# Nanobody replacements against Gp47

The target was Gp47: MDKKALLFERLRQRSESSLASGGDGFIFASMLAFDIGLNTRTIRGMLDSAVKNGTLEKKERGAGRAHKYRTIQ

The starting nanobody, numbered sequentially along its chain, was: QVQLVESGGGLVQAGGSLRLSCAASGFTFSSNNMHWYRQAPGKEREWVAAILRIRGRTHYADSVKGRFTISRDNAKNTVYLQMNSLKPEDTAVYYCNVEMFRGNVVVDDYWGQGTQVTVSS

Predicted complex (target, then binder):
């Protein structure tokens, strides 16, 4: 089961939809966890690895804010 | 301090062209993503175009693809939006936005004051 591939495709789709609606393309990890059916901690682990290796971007705002992720297009 | 100042807006007939400029100061221009957004009266803000820090790749909203071109001049710390084949639906205040990075993480973003574009039929 390739949950990682599904995660990145879902993120791509949601990032595109966000931009089309005037947003910034960044999507909460919790929303993606819901889509994929994995816990948020597992999802963040995969997403943070992709940020570190340069395939995704991450947005951090203020203490206590949930982290958001965007595909690099 | 980061400052973004848009200019080049105005009134133009449908089918005409305008070139918007966004002069930037207070940061290293080539290391940040730059975006254009627009907002028409009574509507939500809409993303228009981006020029990315990585290889200077460009992206466009479907509504402007083929008509608008984003570019930047790092020597002048300026990003441009060339708008061709303008339609009345392009009427809006156009805003320049910069995303500030630490590594692959956006830590801040800044907006210009906006410049009005009005396209008459």
């Amino acid at each position: 089961m390739d949950k990682k591939a599904l995660l990145f495709e879902r993120l791509r789709q949601r990032s595109e939809s966000s931009l089309a609606s005037g947003g910034d393309g960044f999507i909460f990890a919790s929303m993606l966890a819901f889509d994929i059916g994995l816990n948020t901690r597992t999802i963040r682990g995969m997403l943070d690895s992709a940020v570190k290796n340069g395939t995704l971007e991450k947005k951090e705002r203020g203490a206590g804010r949930a982290h958001k992720y965007r595909t690099i297009q | 301090q980061v400052q973004l100042v848009e200019s080049g807006g105005g009134l133009v007939q449908a089918g005409g062209s305008l070139r918007l400029s966004c002069a930037a100061s207070g940061f290293t221009f080539s290391s940040n993503n730059m975006h254009w957004y627009r907002q028409a009266p009574g509507k939500e803000r809409e993303w228009v175009a981006a020029i990315l820090r990585i290889r200077g790749r460009t992206h466009y909203a479907d509504s402007v693809k083929g008509r608008f071109t984003i570019s930047r001049d790092n020597a002048k710390n300026t990003v441009y939006l060339q708008m061709n084949s303008l339609k009345p639906e392009d009427t809006a205040v156009y805003y320049c936005n910069v995303e500030m990075f630490r590594g692959n993480v956006v830590v801040d973003d800044y907006w210009g004051q906006g410049t009005q574009v009005t396209v008459s039929s």

All structures and binding changes described here came from computational prediction, with nothing measured at the bench.

## Phe101Leu

The first candidate, Phe101Leu in CDR3, was predicted to diminish binding. Phenylalanine had rested against the target's strand residue Glu57, whereas leucine left the complex without a reliable placement. A flat ring may cover that surface better than a smaller, branched side chain.

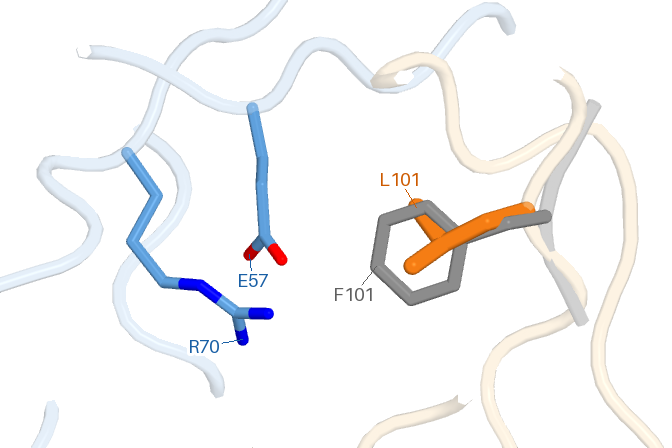
Phe101Leu near Glu57 and Arg70, with the old side chain gray, the new one orange and target residues blue. Here and below, any dashes link polar atoms that lie close in one sampled model; a bond that most other predictions lack is treated as absent in the text.

## Asn104Leu

Asn104Leu, also in CDR3, was predicted to be harmful. Asparagine had hydrogen-bonded to the target's Val51 backbone, while its main chain paired with that of the target's Lys58. Leucine cannot make the side-chain bond and apparently offered nothing in exchange, as no convincing complex emerged.

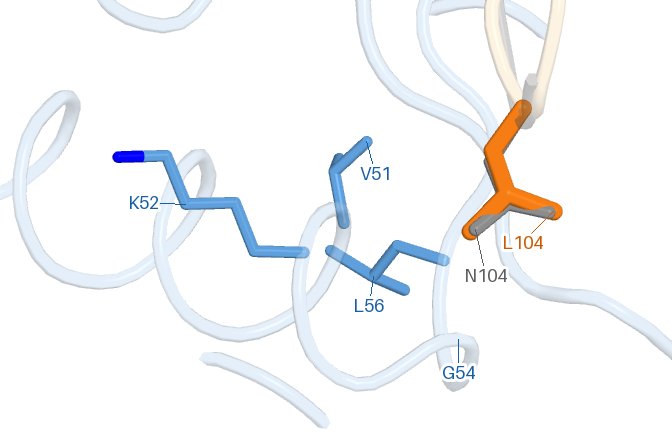
Asn104Leu beside the target's Val51, Lys52, Gly54 and Leu56.

## Asp109Phe

Replacing the CDR3 aspartate in Asp109Phe diminished predicted binding. Its salt bridge with the target's Arg61 became impossible, and the docking turned uncertain. The lost charge or the added bulk could have been responsible.

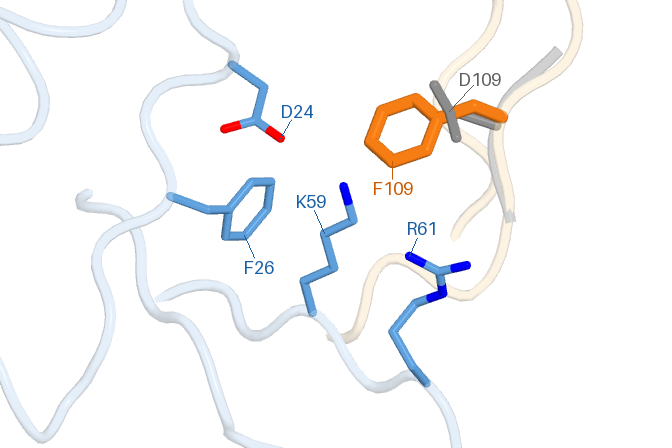
Asp109Phe with the target's Asp24, Phe26, Lys59 and Arg61.

## His59Arg

His59Arg in CDR2 was predicted to boost binding greatly. Histidine had only grazed Gln73, the target's last residue; arginine lay against it and formed a hydrogen bond, probably thanks to its longer reach. This candidate became the parent sequence.

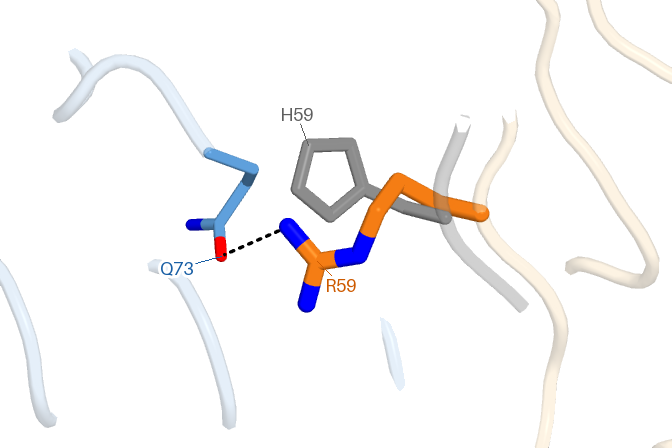
His59Arg next to the target's Gln73.

## Asn104Trp

Predicted binding was essentially unchanged by Asn104Trp. Tryptophan gave up the bond to the target's Val51 but kept the Lys58 backbone pairing and leaned on Gly54 and Ile72. In CDR2, Leu52 gained contact with the target's Gln73, while Arg53 lost its salt bridge to Glu57 and Ile54 left Ile72. Gains and losses seemingly cancelled, and the parent sequence kept asparagine.

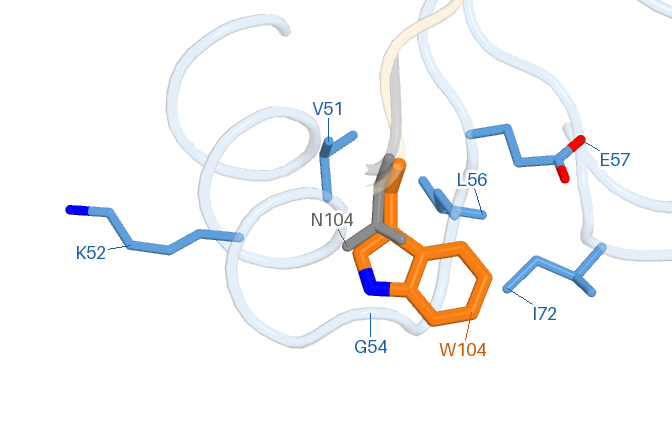
Asn104Trp among the target's Val51, Gly54, Leu56 and Ile72.

## Leu52Tyr

The CDR2 replacement Leu52Tyr was predicted to be helpful. Leucine had scarcely reached the target's Gln73, but the larger ring settled against it. The binder's Arg55 also gained contact with Ile72 and Gln73, and its Arg59 with Leu19.

A snugger CDR2 apparently outweighed the losses: framework Tyr37 and Trp47 let go of the target's Gly23 and Leu19, respectively, and the binder's Asp109 lost a salt bridge with the target's Lys59. Tyrosine joined the parent sequence.

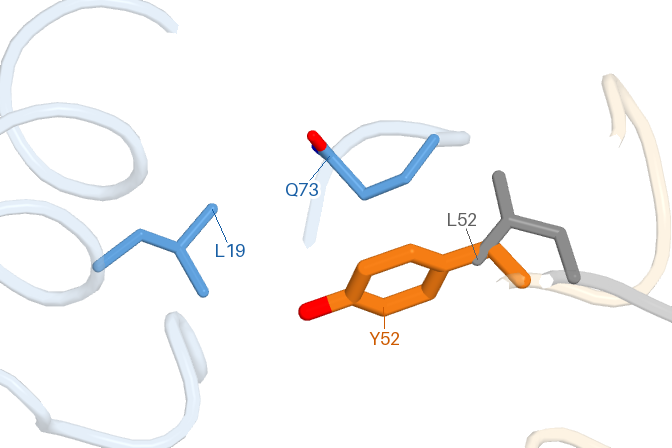
Leu52Tyr with the target's Leu19 and Gln73.

## Ser31Ala+Asp109Asn

Together, Ser31Ala in CDR1 and Asp109Asn in CDR3 were predicted to boost binding. Neither position touched the target consistently before or after, so the contacts did not explain the gain, and neither replacement could be credited alone. Both were carried forward.

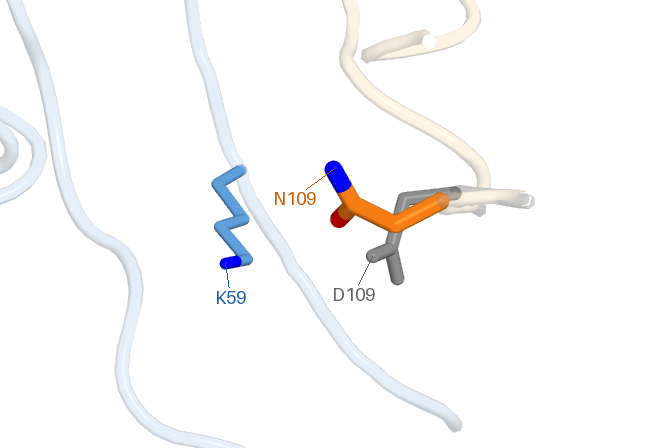
Asp109Asn near the target's Lys59.

## Gly56Leu+Glu99Thr

A large drop in predicted binding followed Gly56Leu+Glu99Thr, which left no dependable docking. Gly56 in CDR2 had brushed the target's Gln73, and Glu99 in CDR3 had formed a salt bridge with its Arg70. Threonine removed that charge pairing and leucine may have strained the loop, but the effects could not be separated.

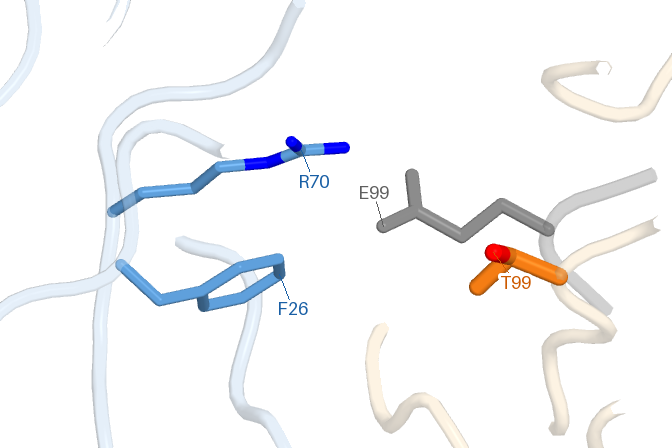
Glu99Thr with the target's Phe26 and Arg70.

## Arg53His

Arg53His in CDR2 was predicted to be harmful. Arginine had formed a salt bridge with the target's Glu57, which the shorter, mostly neutral histidine hardly reached. CDR3 contacts shifted too: Asn104 traded the target's Val51 backbone for those of Gly54 and Leu56, and Val106 left the target's Lys59. The missing charge pair was the likeliest cause.

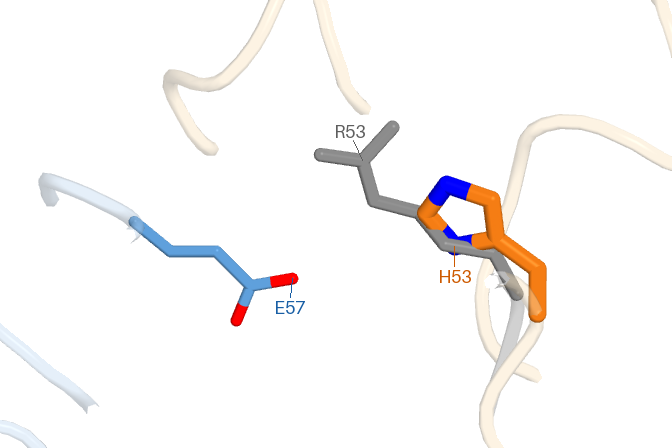
Arg53His opposite the target's Glu57.

## Asn33Tyr

In CDR1, Asn33Tyr was predicted to diminish binding sharply. Asparagine had sat at the fringe of the target's Glu57 and Arg70, whereas tyrosine packed against and hydrogen-bonded to Glu57 and Gln73. However, the binder's Ile54 lost Ile72, and its Arg55 lost both packing and backbone pairing with Gln73. The ring probably made its contacts by displacing more valuable ones.

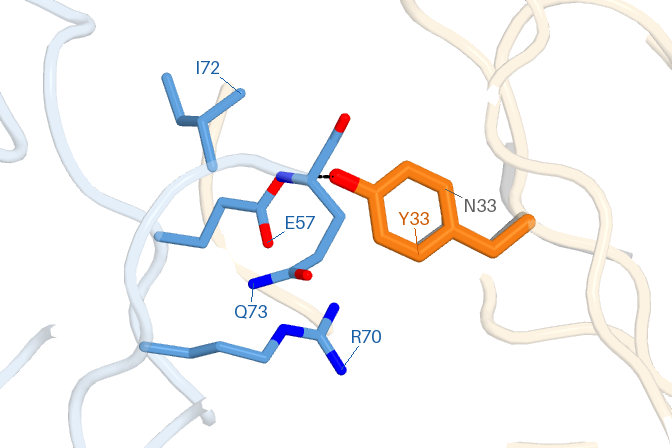
Asn33Tyr amid the target's Glu57, Arg70, Ile72 and Gln73.

## Tyr52Leu

Restoring leucine with Tyr52Leu was predicted to be very harmful. Both side chains touched the target's Gln73, but with leucine the binder's Arg55 lost its hold on that residue and its Arg57 lost a salt bridge to Glu16. New CDR3 contacts with the target's Glu60 did not compensate. Tyrosine's value therefore seemed to lie in positioning its CDR2 neighbors.

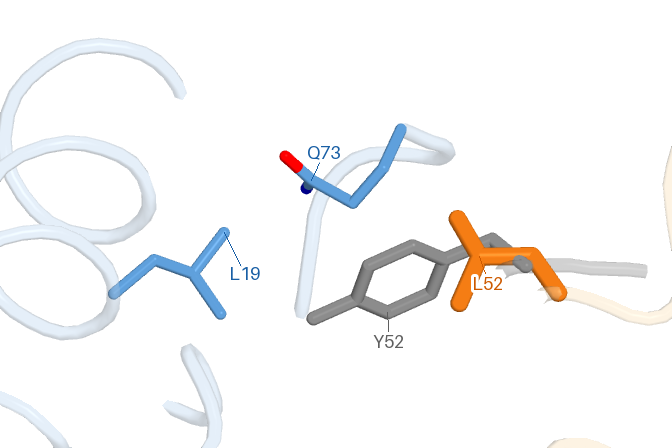
Tyr52Leu beside the target's Leu19 and Gln73.

## Arg55Gly

Predicted binding diminished with Arg55Gly. This CDR2 arginine had lain across the target's Ile72 and Gln73 and paired with the Gln73 backbone; glycine kept no lasting contact. The binder's Ile54 also left Ile72, and its Arg57 lost bonds to Glu16 and Gln73, suggesting a looser loop overall, although CDR3 picked up the target's Glu60.

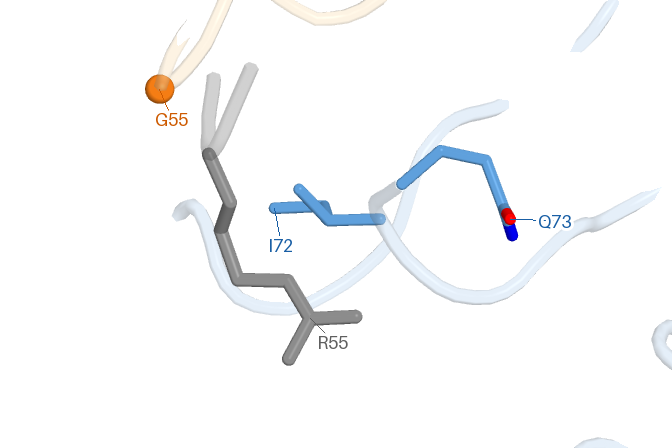
Arg55Gly with the target's Ile72 and Gln73.

## Val105Asp

Val105Asp in CDR3 was predicted to be harmful. Valine had packed against the target's Lys58. With aspartate the nanobody docked differently, forming a salt bridge to the target's Lys68 but approaching its like-charged Asp24. A nonpolar side chain apparently suited the original arrangement better, even beside a lysine.

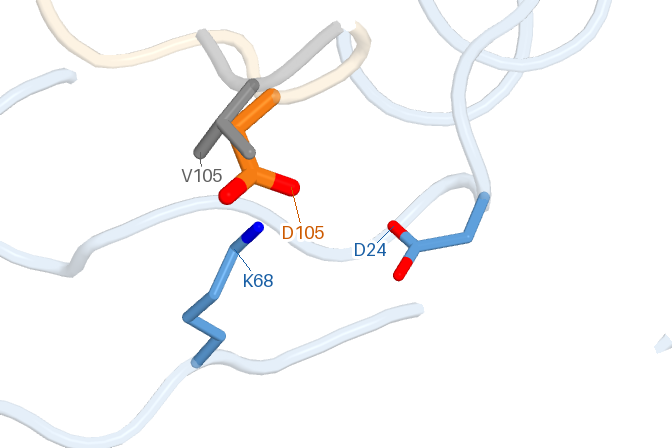
Val105Asp near the target's Asp24 and Lys68, with the old binder laid onto the new pose.

## Arg59Lys

Arg59Lys was predicted to diminish binding severely. Arginine by now formed a salt bridge with the target's Glu16, packed on Leu19 and hydrogen-bonded to Gln73. Lysine retained only the Leu19 contact. Positive charge alone thus seemed insufficient, probably because arginine's broad guanidinium group can engage separate partners at once.

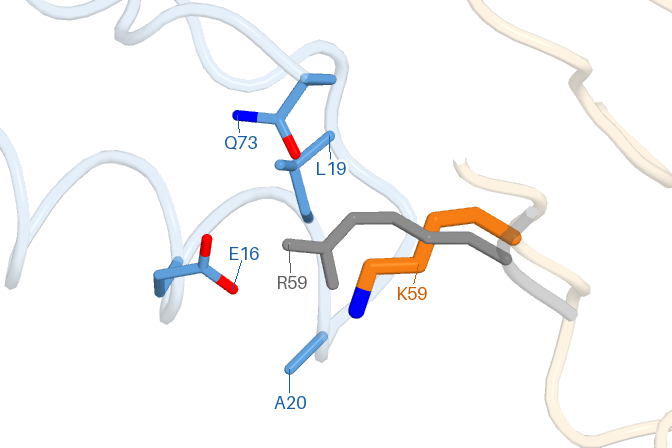
Arg59Lys with the target's Glu16, Leu19, Ala20 and Gln73.

## Arg55Ser

The Arg55Ser candidate was predicted to be harmful. Serine hydrogen-bonded to the target's Gln73 backbone but lacked arginine's packing across Ile72 and Gln73. The binder's Arg57 and Arg59 also lost contacts with Gln73. As with glycine, a long side chain seemed necessary to hold this patch together.

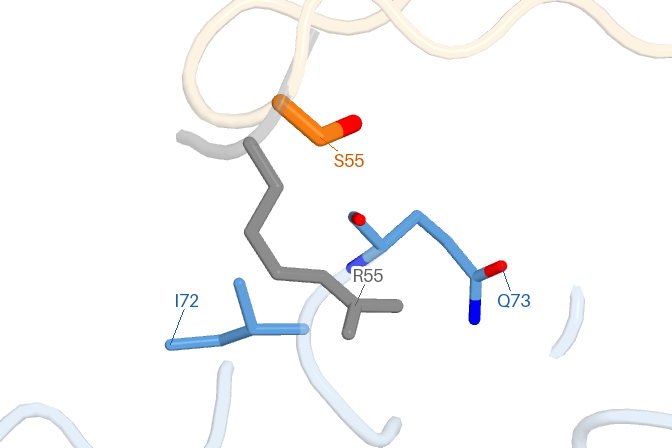
Arg55Ser next to the target's Ile72 and Gln73.

## Phe101Trp

Phe101Trp greatly diminished predicted binding. Where phenylalanine had fitted against the target's Glu57, the larger indole yielded no trustworthy complex. Since leucine had also fared poorly, the site appeared selective for size and shape.

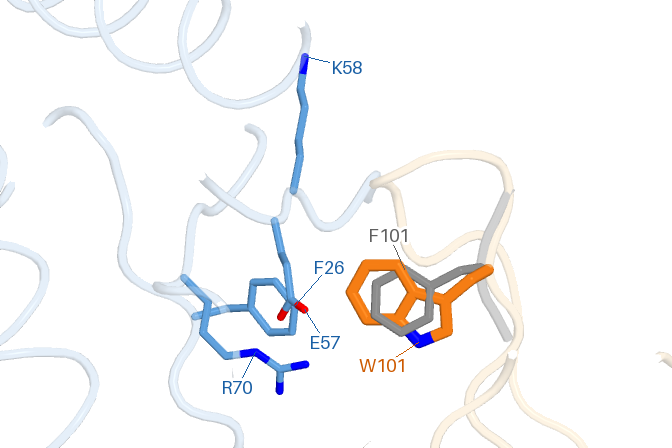
Phe101Trp among the target's Phe26, Glu57, Lys58 and Arg70.

## Arg57Lys+Arg59Tyr

The CDR2 pair Arg57Lys+Arg59Tyr was predicted to diminish binding. Lysine kept the salt bridge to the target's Glu16 and the packing on Gln73, but lost the hydrogen bond to Gln73. Tyrosine still touched Leu19 and bonded to Gln73, but offered Glu16 a neutral hydrogen bond and packing instead of a salt bridge. The weaker polar network may have outweighed new contacts from the binder's Tyr52 and Arg55, though neither replacement was isolated.

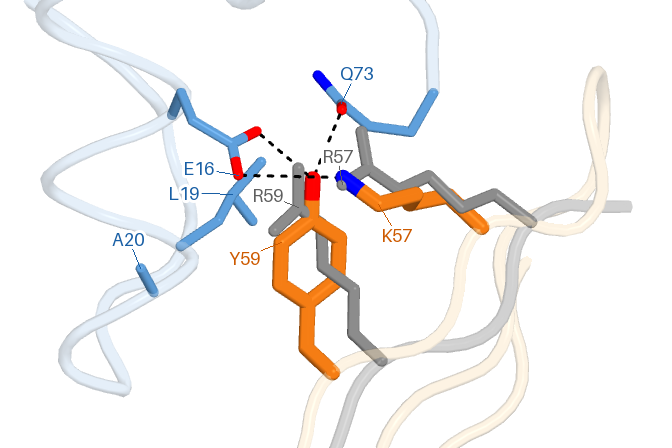
Arg57Lys+Arg59Tyr facing the target's Glu16, Leu19, Ala20 and Gln73.

## What the predictions favored on Gp47

The best design carried Ser31Ala+Leu52Tyr+His59Arg+Asp109Asn. It was predicted to bind far better than the starting nanobody, with a confidently modelled interface.

Its sequence was: QVQLVESGGGLVQAGGSLRLSCAASGFTFSANNMHWYRQAPGKEREWVAAIYRIRGRTRYADSVKGRFTISRDNAKNTVYLQMNSLKPEDTAVYYCNVEMFRGNVVVDNYWGQGTQVTVSS

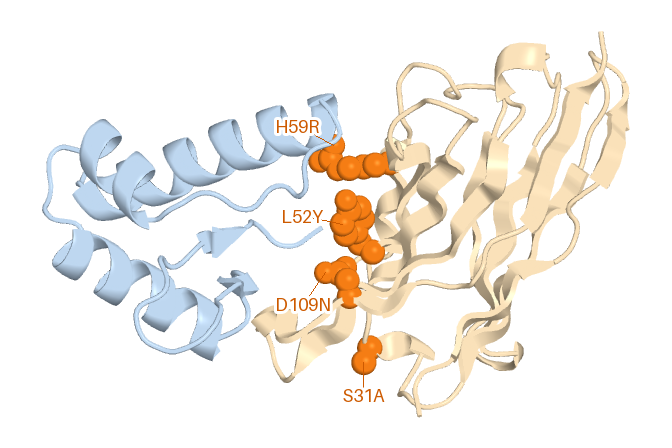
The final complex, with the target pale blue, the binder pale orange and side chains that differ from the start as orange spheres.

The predictions favored a CDR2 gathered around the target's terminal Ile72 and Gln73, with an aromatic Tyr52, a nonpolar Ile54 and a long Arg55. Arginines at binder positions 57 and 59 linked Gln73 to the target's helical Glu16, and another at 53 paired with its Glu57.

Along the target's strands, the preferred CDR3 offered an acidic Glu99 to Arg70, a phenylalanine-sized ring at 101 to Glu57, and backbone pairing from Asn104 and Val106 to Lys58. The binder's Val105 and Val106 added nonpolar packing on the target's Lys58, Lys59 and Phe26. Position 104 tolerated tryptophan but not leucine, and 109 needed no negative charge in the final design.

The predictions argued against shortening the CDR2 arginines, returning leucine to 52, resizing Phe101, adding bulk at 33 or placing an acid at 105. New contacts generally brought no predicted benefit when they disturbed CDR2's hold on the end of the target chain.